# Nanobody design against PurS

The target is phosphoribosylformylglycinamidine synthase subunit PurS, from Thermoplasmata.

Target sequence: MAVVEIRISLKEGVEDPEGKNTKKALELLGYNVGDVRVSKVFTIEINEHRDVLEVAKDMCKRLLANPVIHNYDIKLVMTDDEKAVQ

Starting nanobody, numbered sequentially along the chain: EVQLVESGGGLVQPGGSLRLSCAASGFTFSRFYMSWVRQAPGKGLEWIGVISSSGTANYNPSLKSLVTISRDNSKNTLYLQMNSLRAEDTATYYCARVVYISEDGTDLEYDIWGQGTTVTVSS

The predicted pose of the binder on its target:
């Protein structure tokens, strides 16, 4: 079992209406802020015995990310792989 | 214990070739991306390249003509072949286990490092 975090973010130049609305709301509350960008993070438990970073990349390519508007990055945050050899 | 141990460093003449090895133990080597990174004396870390668990490698563009990364998952061993070595290739060479990767494979984070093997290129 392994846990990954997959962050889906917008590419440079793609409009971010949620970010723009959030900036406006923060300014109305009195904060002095610049650009606000919104990303989505999927935290996924992967129970496959394959390379979890490769599995996560495949999930992004097939479902989680739109290559026209998104970037993604993947972090392995937990694995029980090492306890099996201890 | 999880361990990475580099070997194969030493003194080599300019224009020579060298193959470094990185022996992995204590984890399932075939499940991880691996990288080579080097540090010249008095300099910062320089990424050499990364190799996927299935053997696909991506390289630092400034080094790609000089190096080849390979792996043998049945031997739990990562390799770095270096050719046409120059004085500026003098460095300590590290292998490292990858736990973060950006989409294009150019931003990486590592959780386990070897202690390094020193390569000296001198006449």
């Amino acid at each position: 079992m392994a846990v990954v975090e997959i962050r889906i973010s917008l590419k440079e130049g793609v409009e971010d209406p949620e970010g723009k609305n959030t900036k406006k709301a923060l300014e109305l509350l009195g904060y002095n802020v610049g650009d606000v960008r919104v990303s989505k993070v999927f935290t996924i438990e992967i129970n496959e015995h394959r390379d979890v970073l490769e599995v996560a990349k495949d999930m992004c390519k097939r479902l989680l990310a739109n290559p026209v508007i998104h970037n993604y990055d993947i972090k392995l945050v937990m694995t029980d792989d090492e306890k099996a050899v201890q | 214990e999880v361990q990475l141990v580099e070997s194969g460093g030493g003194l080599v003449q300019p224009g020579g070739s060298l193959r470094l090895s990185c022996a992995a133990s204590g984890f399932t080597f075939s499940r991880f991306y691996m990288s080579w990174v080097r540090q010249a004396p008095g300099k910062g870390l320089e990424w050499i390249g990364v190799i996927s668990s299935s053997g696909t490698a991506n390289y630092n563009p400034s080094l790609k003509s000089l190096v080849t990364i390979s792996r043998d998952n049945s031997k739990n061993t990562l390799y770095l072949q270096m050719n046409s070595l120059r004085a500026e290739d003098t460095a300590t060479y590290y292998c490292a286990r990858v736990v973060y990767i950006s989409e294009d494979g150019t931003d990486l984070e590592y959780d386990i490092w070897g202690q390094g093997t020193t390569v000296t290129v001198s006449s």

All structures and binding outcomes here come from a model's predictions of each variant's interface, not from measurement.

## CDR3 along the target strand, and CDR1 position 33

What is the expected binding outcome of E103S?

Prediction: Probably improved binding, and this mutant becomes the working design. In CDR3, serine keeps glutamate's backbone hydrogen bonding and packing with target Tyr72, while binder Ile101 gains packing against target Ile74. A small, uncharged side chain may let the loop lie better along the target strand.

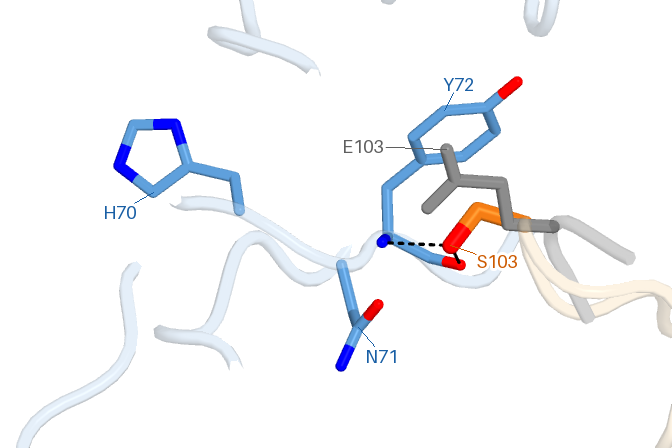
E103S beside target His70, Asn71 and Tyr72, with the old side chain gray, the new one orange and target residues blue. Only one of the repeated predictions is pictured each time, with dashes for its possible hydrogen bonds; a bond that most other predictions lack is treated as absent in the text.

Would Y33N with S102L bind any differently from the working design?

Prediction: Yes, far more weakly, so the pair is dropped. CDR1's Tyr33 rests against Leu53 and Glu54 on a target helix, while CDR3's Ser102 only grazes target Tyr72 and Asp73. The mutant cannot be placed reliably on the target, leaving no new contacts to show which change is responsible.

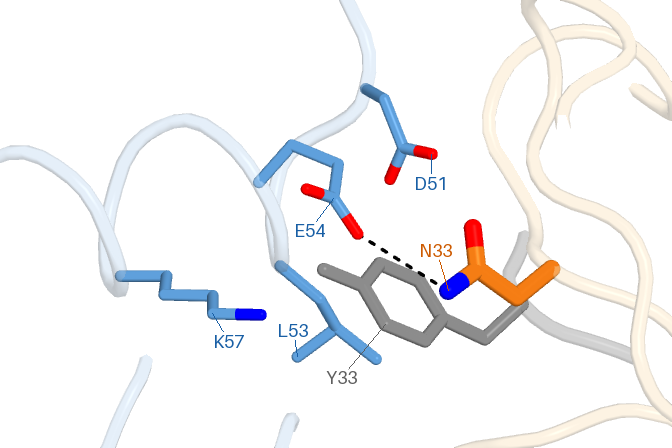
Y33N beside target Asp51, Leu53, Glu54 and Lys57.

Is V99Y tolerated without loss of predicted affinity?

Prediction: No, affinity falls, and Val99 stays. Tyrosine preserves this CDR3 position's backbone hydrogen bond with target Leu76 and adds packing against target Lys75, but binder Glu109 loses its salt bridge to that lysine. The bulky ring may crowd the charged pair.

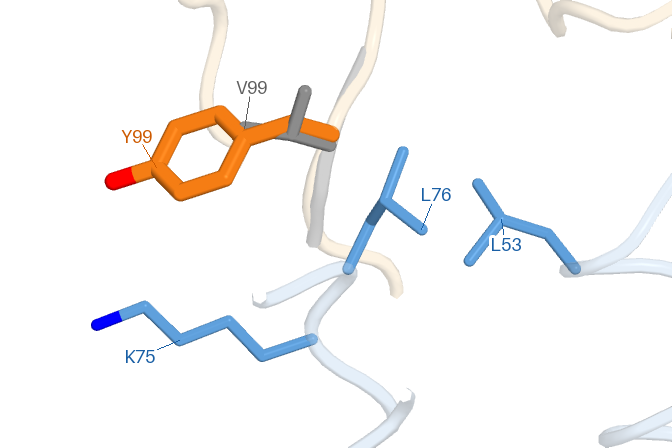
V99Y beside target Leu53, Lys75 and Leu76.

Does Y33L with S103L bring a predicted gain in affinity?

Prediction: No, it greatly reduces affinity, and neither change is kept. Leucines replace the ring lying against target Leu53 and Glu54 and the small polar residue paired with target Tyr72. No dependable bound arrangement emerges, so the cause remains open.

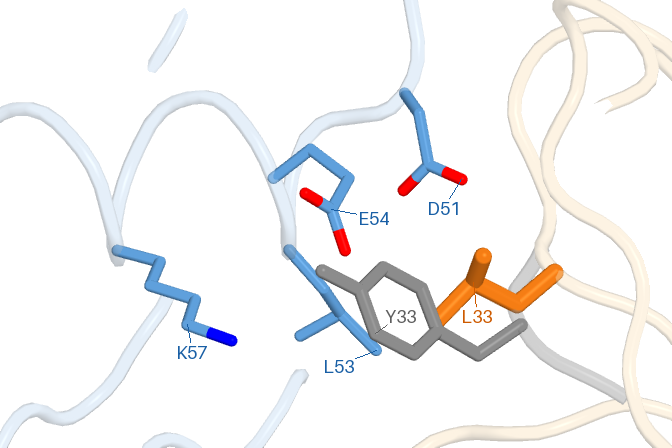
Y33L near target Asp51, Leu53, Glu54 and Lys57.

What binding outcome is expected from Y33P with S103R?

Prediction: Probably much weaker binding, so the working design stands. Proline removes the ring facing the target helix and constrains the CDR1 backbone, while arginine brings length and charge to the position beside target Tyr72. Either could be disruptive, but the modelled complex is too uncertain to tell.

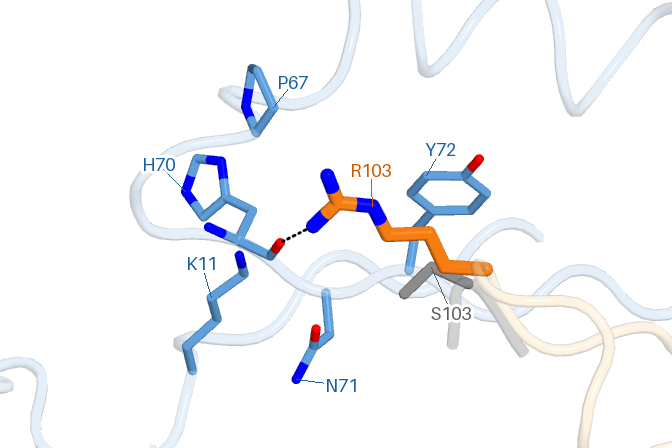
S103R near target Lys11, Pro67, His70, Asn71 and Tyr72.

Would S102N alter predicted binding relative to the working design?

Prediction: Yes, binding strengthens, and S102N joins E103S. Like serine, asparagine merely brushes target Tyr72 and Asp73. Nearby, binder Ile101 gains packing against target Leu53, and binder Tyr100 loses a hydrogen bond to target Asp73. Asparagine's own contacts do not explain the gain, which may come from a shift in loop shape.

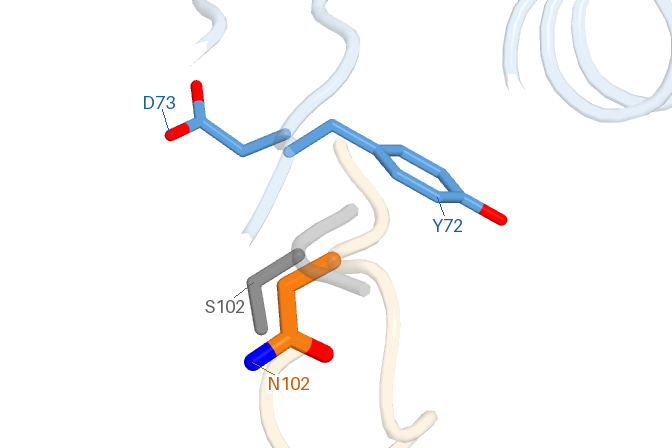
S102N beside target Tyr72 and Asp73.

## CDR1 at the target loop and helix, with CDR3 alongside

Is R31Q with S103G tolerated without loss of predicted affinity?

Prediction: No, affinity drops sharply, and both changes are discarded. In CDR1, glutamine trades arginine's hydrogen bond to the backbone of target Glu48 for packing against target Val52. Binder Gly103 retains only the backbone pairing with target Tyr72. Binder Ile101 also loses its packing with target Leu53, and binder Glu109 its salt bridge to target Lys75. Lost charge in CDR1 and a floppier CDR3 could each contribute.

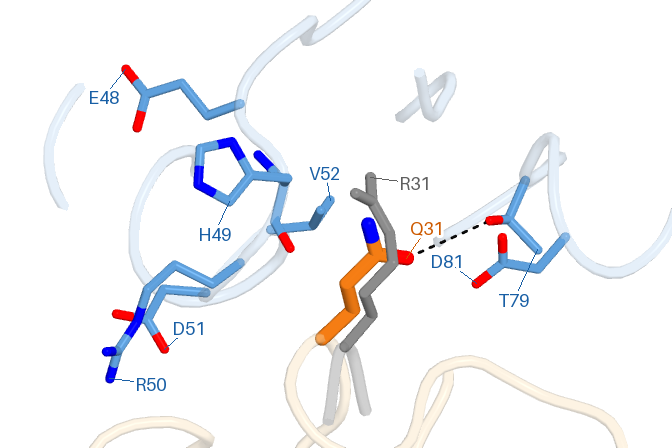
R31Q among target Glu48, His49, Arg50, Asp51, Val52, Thr79 and Asp81.

Is Y33F expected to be a gain-of-affinity change?

Prediction: No, affinity is about the same, and the working design keeps Tyr33. Both rings lie against target Asp51, Leu53 and Glu54, suggesting that the tyrosine hydroxyl adds little here.

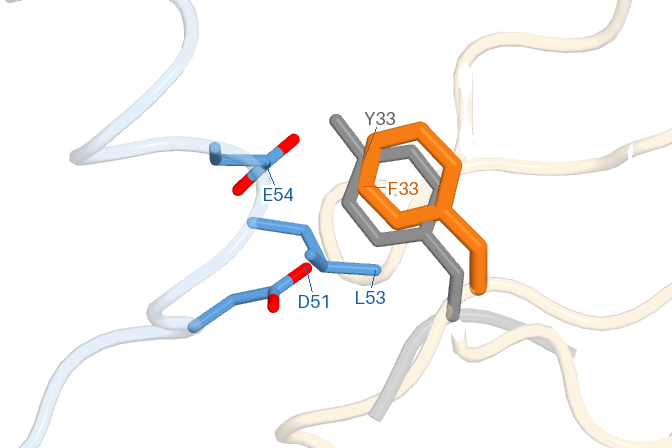
Y33F beside target Asp51, Leu53 and Glu54.

What is the expected binding outcome of Y33S with Y100F?

Prediction: Probably improved binding, and both changes are carried forward. Binder Ser33 gives up the ring's packing and hydrogen bonds to target Asp51 through both backbone and side chain. A short hydroxyl group is a natural partner for that carboxylate. In CDR3, Phe100 lies against target Asp73 and Lys75 just as tyrosine does.

Binder Arg31 also gains a backbone hydrogen bond with target Val52, and binder Ile101 reaches target Lys57, although binder Glu109 loses its salt bridge. CDR1 may be settling closer, but neither change can take sole credit.

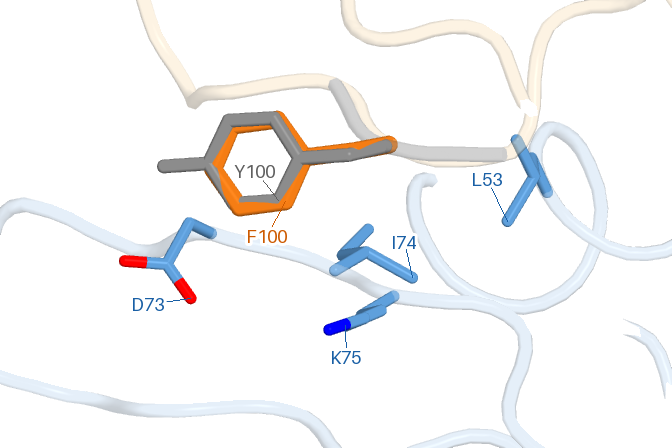
Y100F beside target Leu53, Asp73, Ile74 and Lys75.

Would S30Y with F100Y bind any differently from the working design?

Prediction: Yes, more strongly, making this the new working design. Where CDR1's Ser30 hardly reaches target Asp51, tyrosine packs against target His49, plausibly a favorable meeting of rings. The restored binder Tyr100 keeps phenylalanine's partners. Binder Arg31 shifts its packing from target His49 to Val52 and bonds to the backbone of target Ile46, while Ser52 in CDR2 gains a hydrogen bond to target Glu54. The contacts point toward CDR1, though the two changes are not separated.

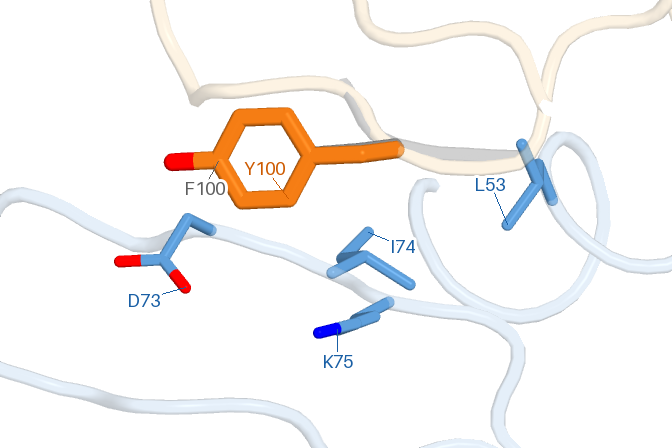
F100Y beside target Leu53, Asp73, Ile74 and Lys75.

Is S33Y with S103P tolerated without loss of predicted affinity?

Prediction: No, much affinity is lost, so both serines stay. Binder Tyr33 returns to packing in place of hydrogen bonding with target Asp51. Binder Tyr30 moves from target His49 to Arg50, and binder Arg31 loses its bond to target Ile46 and its packing with target Val52. Binder Pro103, lacking an amide hydrogen, loses the backbone pairing with target Tyr72. New contacts, including proline's backbone bond to target Lys57, apparently cannot offset disturbances in both loops.

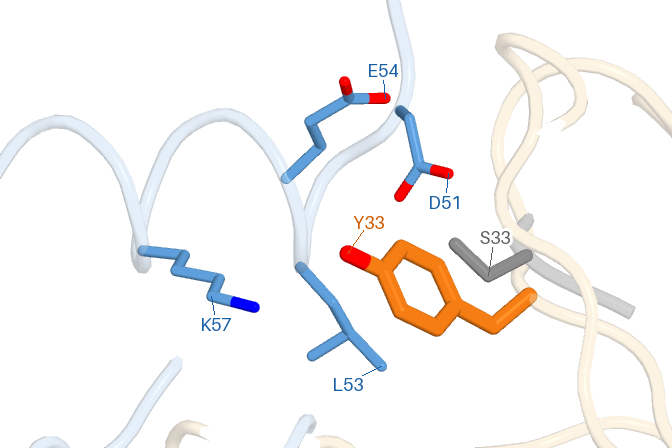
S33Y beside target Asp51, Leu53, Glu54 and Lys57.

Does R31H with S103Y bring a predicted gain in affinity?

Prediction: No, it reduces affinity, and the pair is set aside. Histidine keeps the contacts with target Val52 but loses arginine's salt bridge to target Asp81 and its bonds to the target backbone at Ile46 and Glu48. Binder Thr28 lets go of Asp81 too. Binder Tyr103 remains paired with target Tyr72 and adds contacts with target Asn71 and Lys57. Losing arginine's reach and charge is a plausible cause, though tyrosine's bulk may also matter.

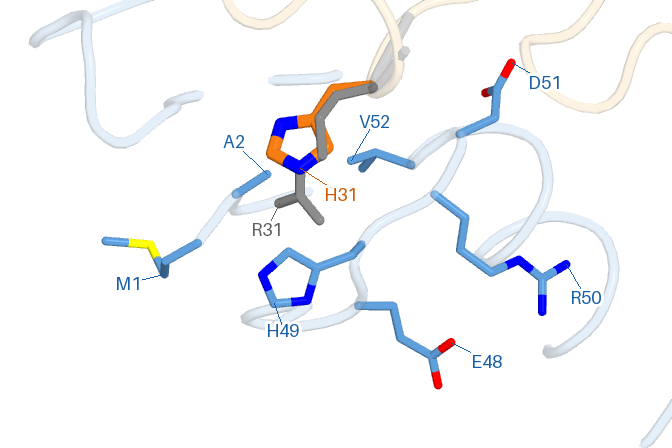
R31H among target Met1, Ala2, Glu48, His49, Arg50, Asp51 and Val52.

What binding outcome is expected from S33R?

Prediction: Probably diminished binding, so Ser33 remains. Arginine forms a salt bridge with target Glu54 but forfeits serine's hydrogen bonds to target Asp51. Binder Tyr30 leaves target His49, and binder Arg31 loses contacts with target Ile46 and Val52. A close CDR1 fit seems worth more than the new charge pair, even with binder Ser53 bonding to target Asp51 and binder Glu109 regaining target Lys75.

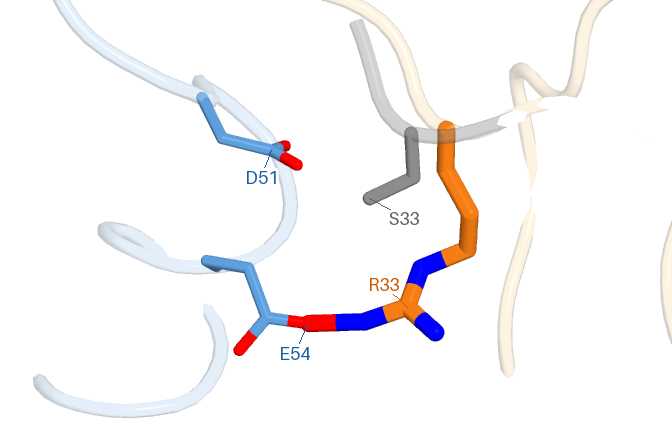
S33R beside target Asp51 and Glu54.

## The target's tail, loop and strand

Would T28V with V99A bind any differently from the working design?

Prediction: Yes, more weakly, and neither change is kept. CDR1's Thr28 packs against Asp81 in the target's tail and hydrogen bonds to its backbone, whereas valine, similar in shape but without a hydroxyl, scarcely contacts it. Binder Ala99 keeps both backbone pairing and packing with target Leu76. In CDR2, Ser52 and Ser54 lose their bonds to target Glu54. A looser hold on the tail may contribute, but neither change is tested alone.

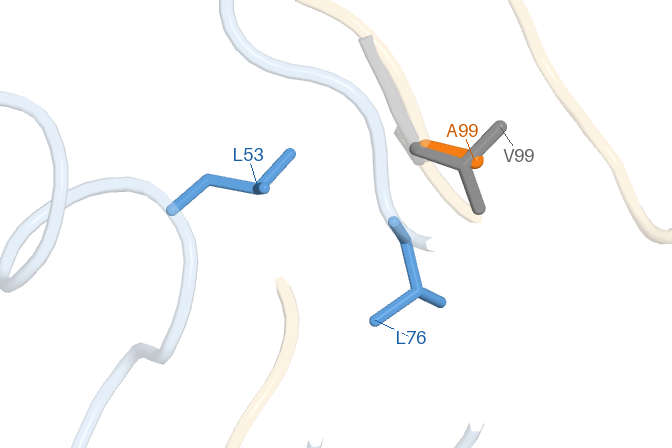
V99A beside target Leu53 and Leu76.

Is G26E tolerated without loss of predicted affinity?

Prediction: Yes, with affinity essentially unchanged, so the working design keeps Gly26. This CDR1 position exchanges a backbone hydrogen bond with target Lys83 for packing against target Val85, while binder Thr28 and Arg31 lose some contact with target Asp81. The gains and losses appear to balance.

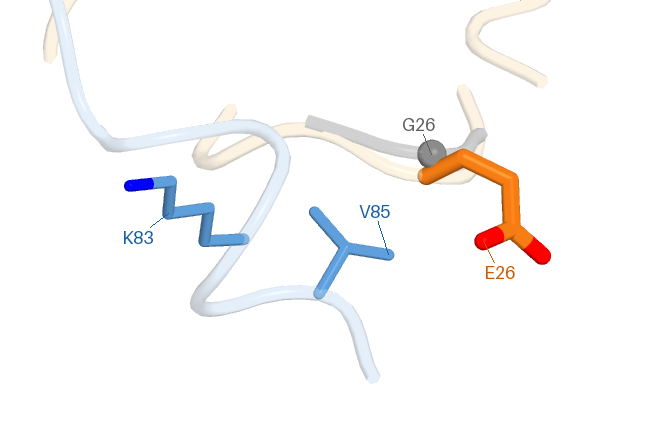
G26E beside target Lys83 and Val85.

Is Y30S with N102T expected to be a gain-of-affinity pair?

Prediction: No, affinity decreases, and the pair is dropped. Binder Ser30 finds no lasting contact to replace tyrosine's packing against target His49, which binder Arg31 takes up instead. Binder Thr102, like asparagine, only skims target Tyr72 and Asp73. This fits a useful role for the ring at position 30, although threonine could also affect CDR3 indirectly.

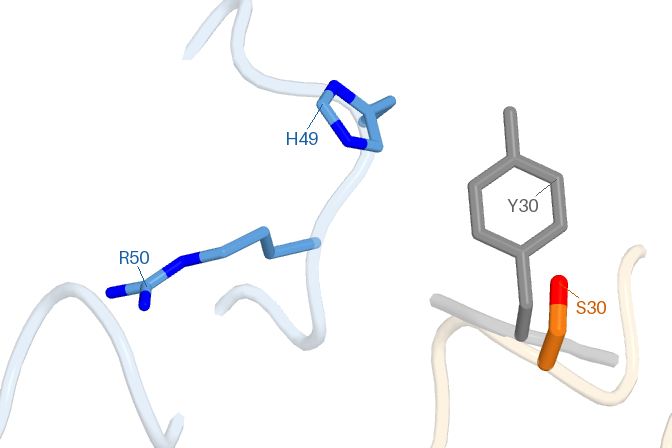
Y30S beside target His49 and Arg50.

What is the expected binding outcome of Y100V with I101E?

Prediction: Probably greatly diminished binding, so the working design stands. Binder Val100 still meets target Lys75 but no longer covers Asp73. Binder Glu101 keeps its backbone bond with target Ile74 and its packing with target Leu53, and forms a salt bridge with target Lys57, but loses isoleucine's packing against Ile74 and Lys57. Binder Thr28 also loses its bonds to target Asp81. A charge in this largely hydrophobic patch is likely costly, as may be the missing ring.

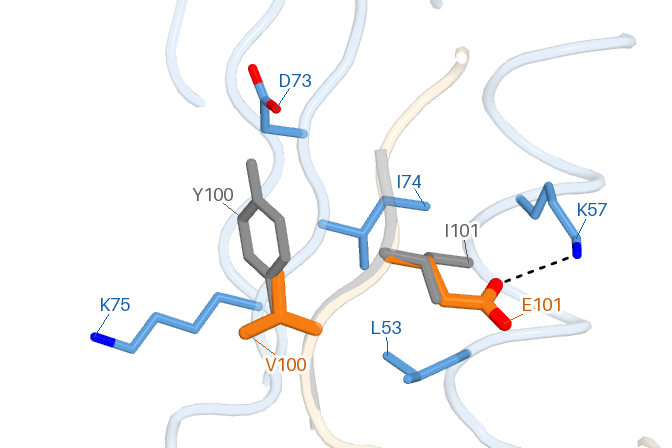
I101E and Y100V beside target Leu53, Lys57, Asp73, Ile74 and Lys75.

## The whole interface

The best design carries S30Y, Y33S, S102N and E103S. It is predicted to bind far better than the starting nanobody, and its interface is modelled with confidence.

Final sequence: EVQLVESGGGLVQPGGSLRLSCAASGFTFYRFSMSWVRQAPGKGLEWIGVISSSGTANYNPSLKSLVTISRDNSKNTLYLQMNSLRAEDTATYYCARVVYINSDGTDLEYDIWGQGTTVTVSS

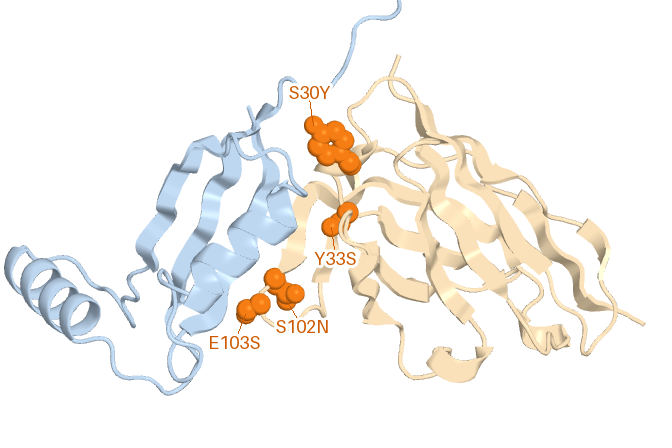
The final complex, with the target pale blue, the binder pale orange and side chains that differ from the start as orange spheres.

The predictions favor a CDR3 whose backbone at positions 99, 101 and 103 pairs with target Leu76, Ile74 and Tyr72. Along that stretch they favor compact Val99, an aromatic ring at 100, hydrophobic Ile101, Asn102 despite its scant contact, and small, polar Ser103.

In CDR1 they favor Thr28 against target Asp81, Tyr30 against target His49, Arg31 reaching both the target backbone and Asp81, and Ser33 hydrogen bonding to target Asp51. The CDR2 serines add polar contacts with target Asp51 and Glu54.

The clearest things to avoid are tyrosine at binder position 99 and arginine at 33, each unfavorable on its own. Paired changes also caution against removing Arg31 or the Thr28 hydroxyl, placing a charge at 101, and using glycine, proline or a bulky residue at 103. Overall, the predictions favor side chains that preserve backbone pairing and close packing over those that add a salt bridge at their expense.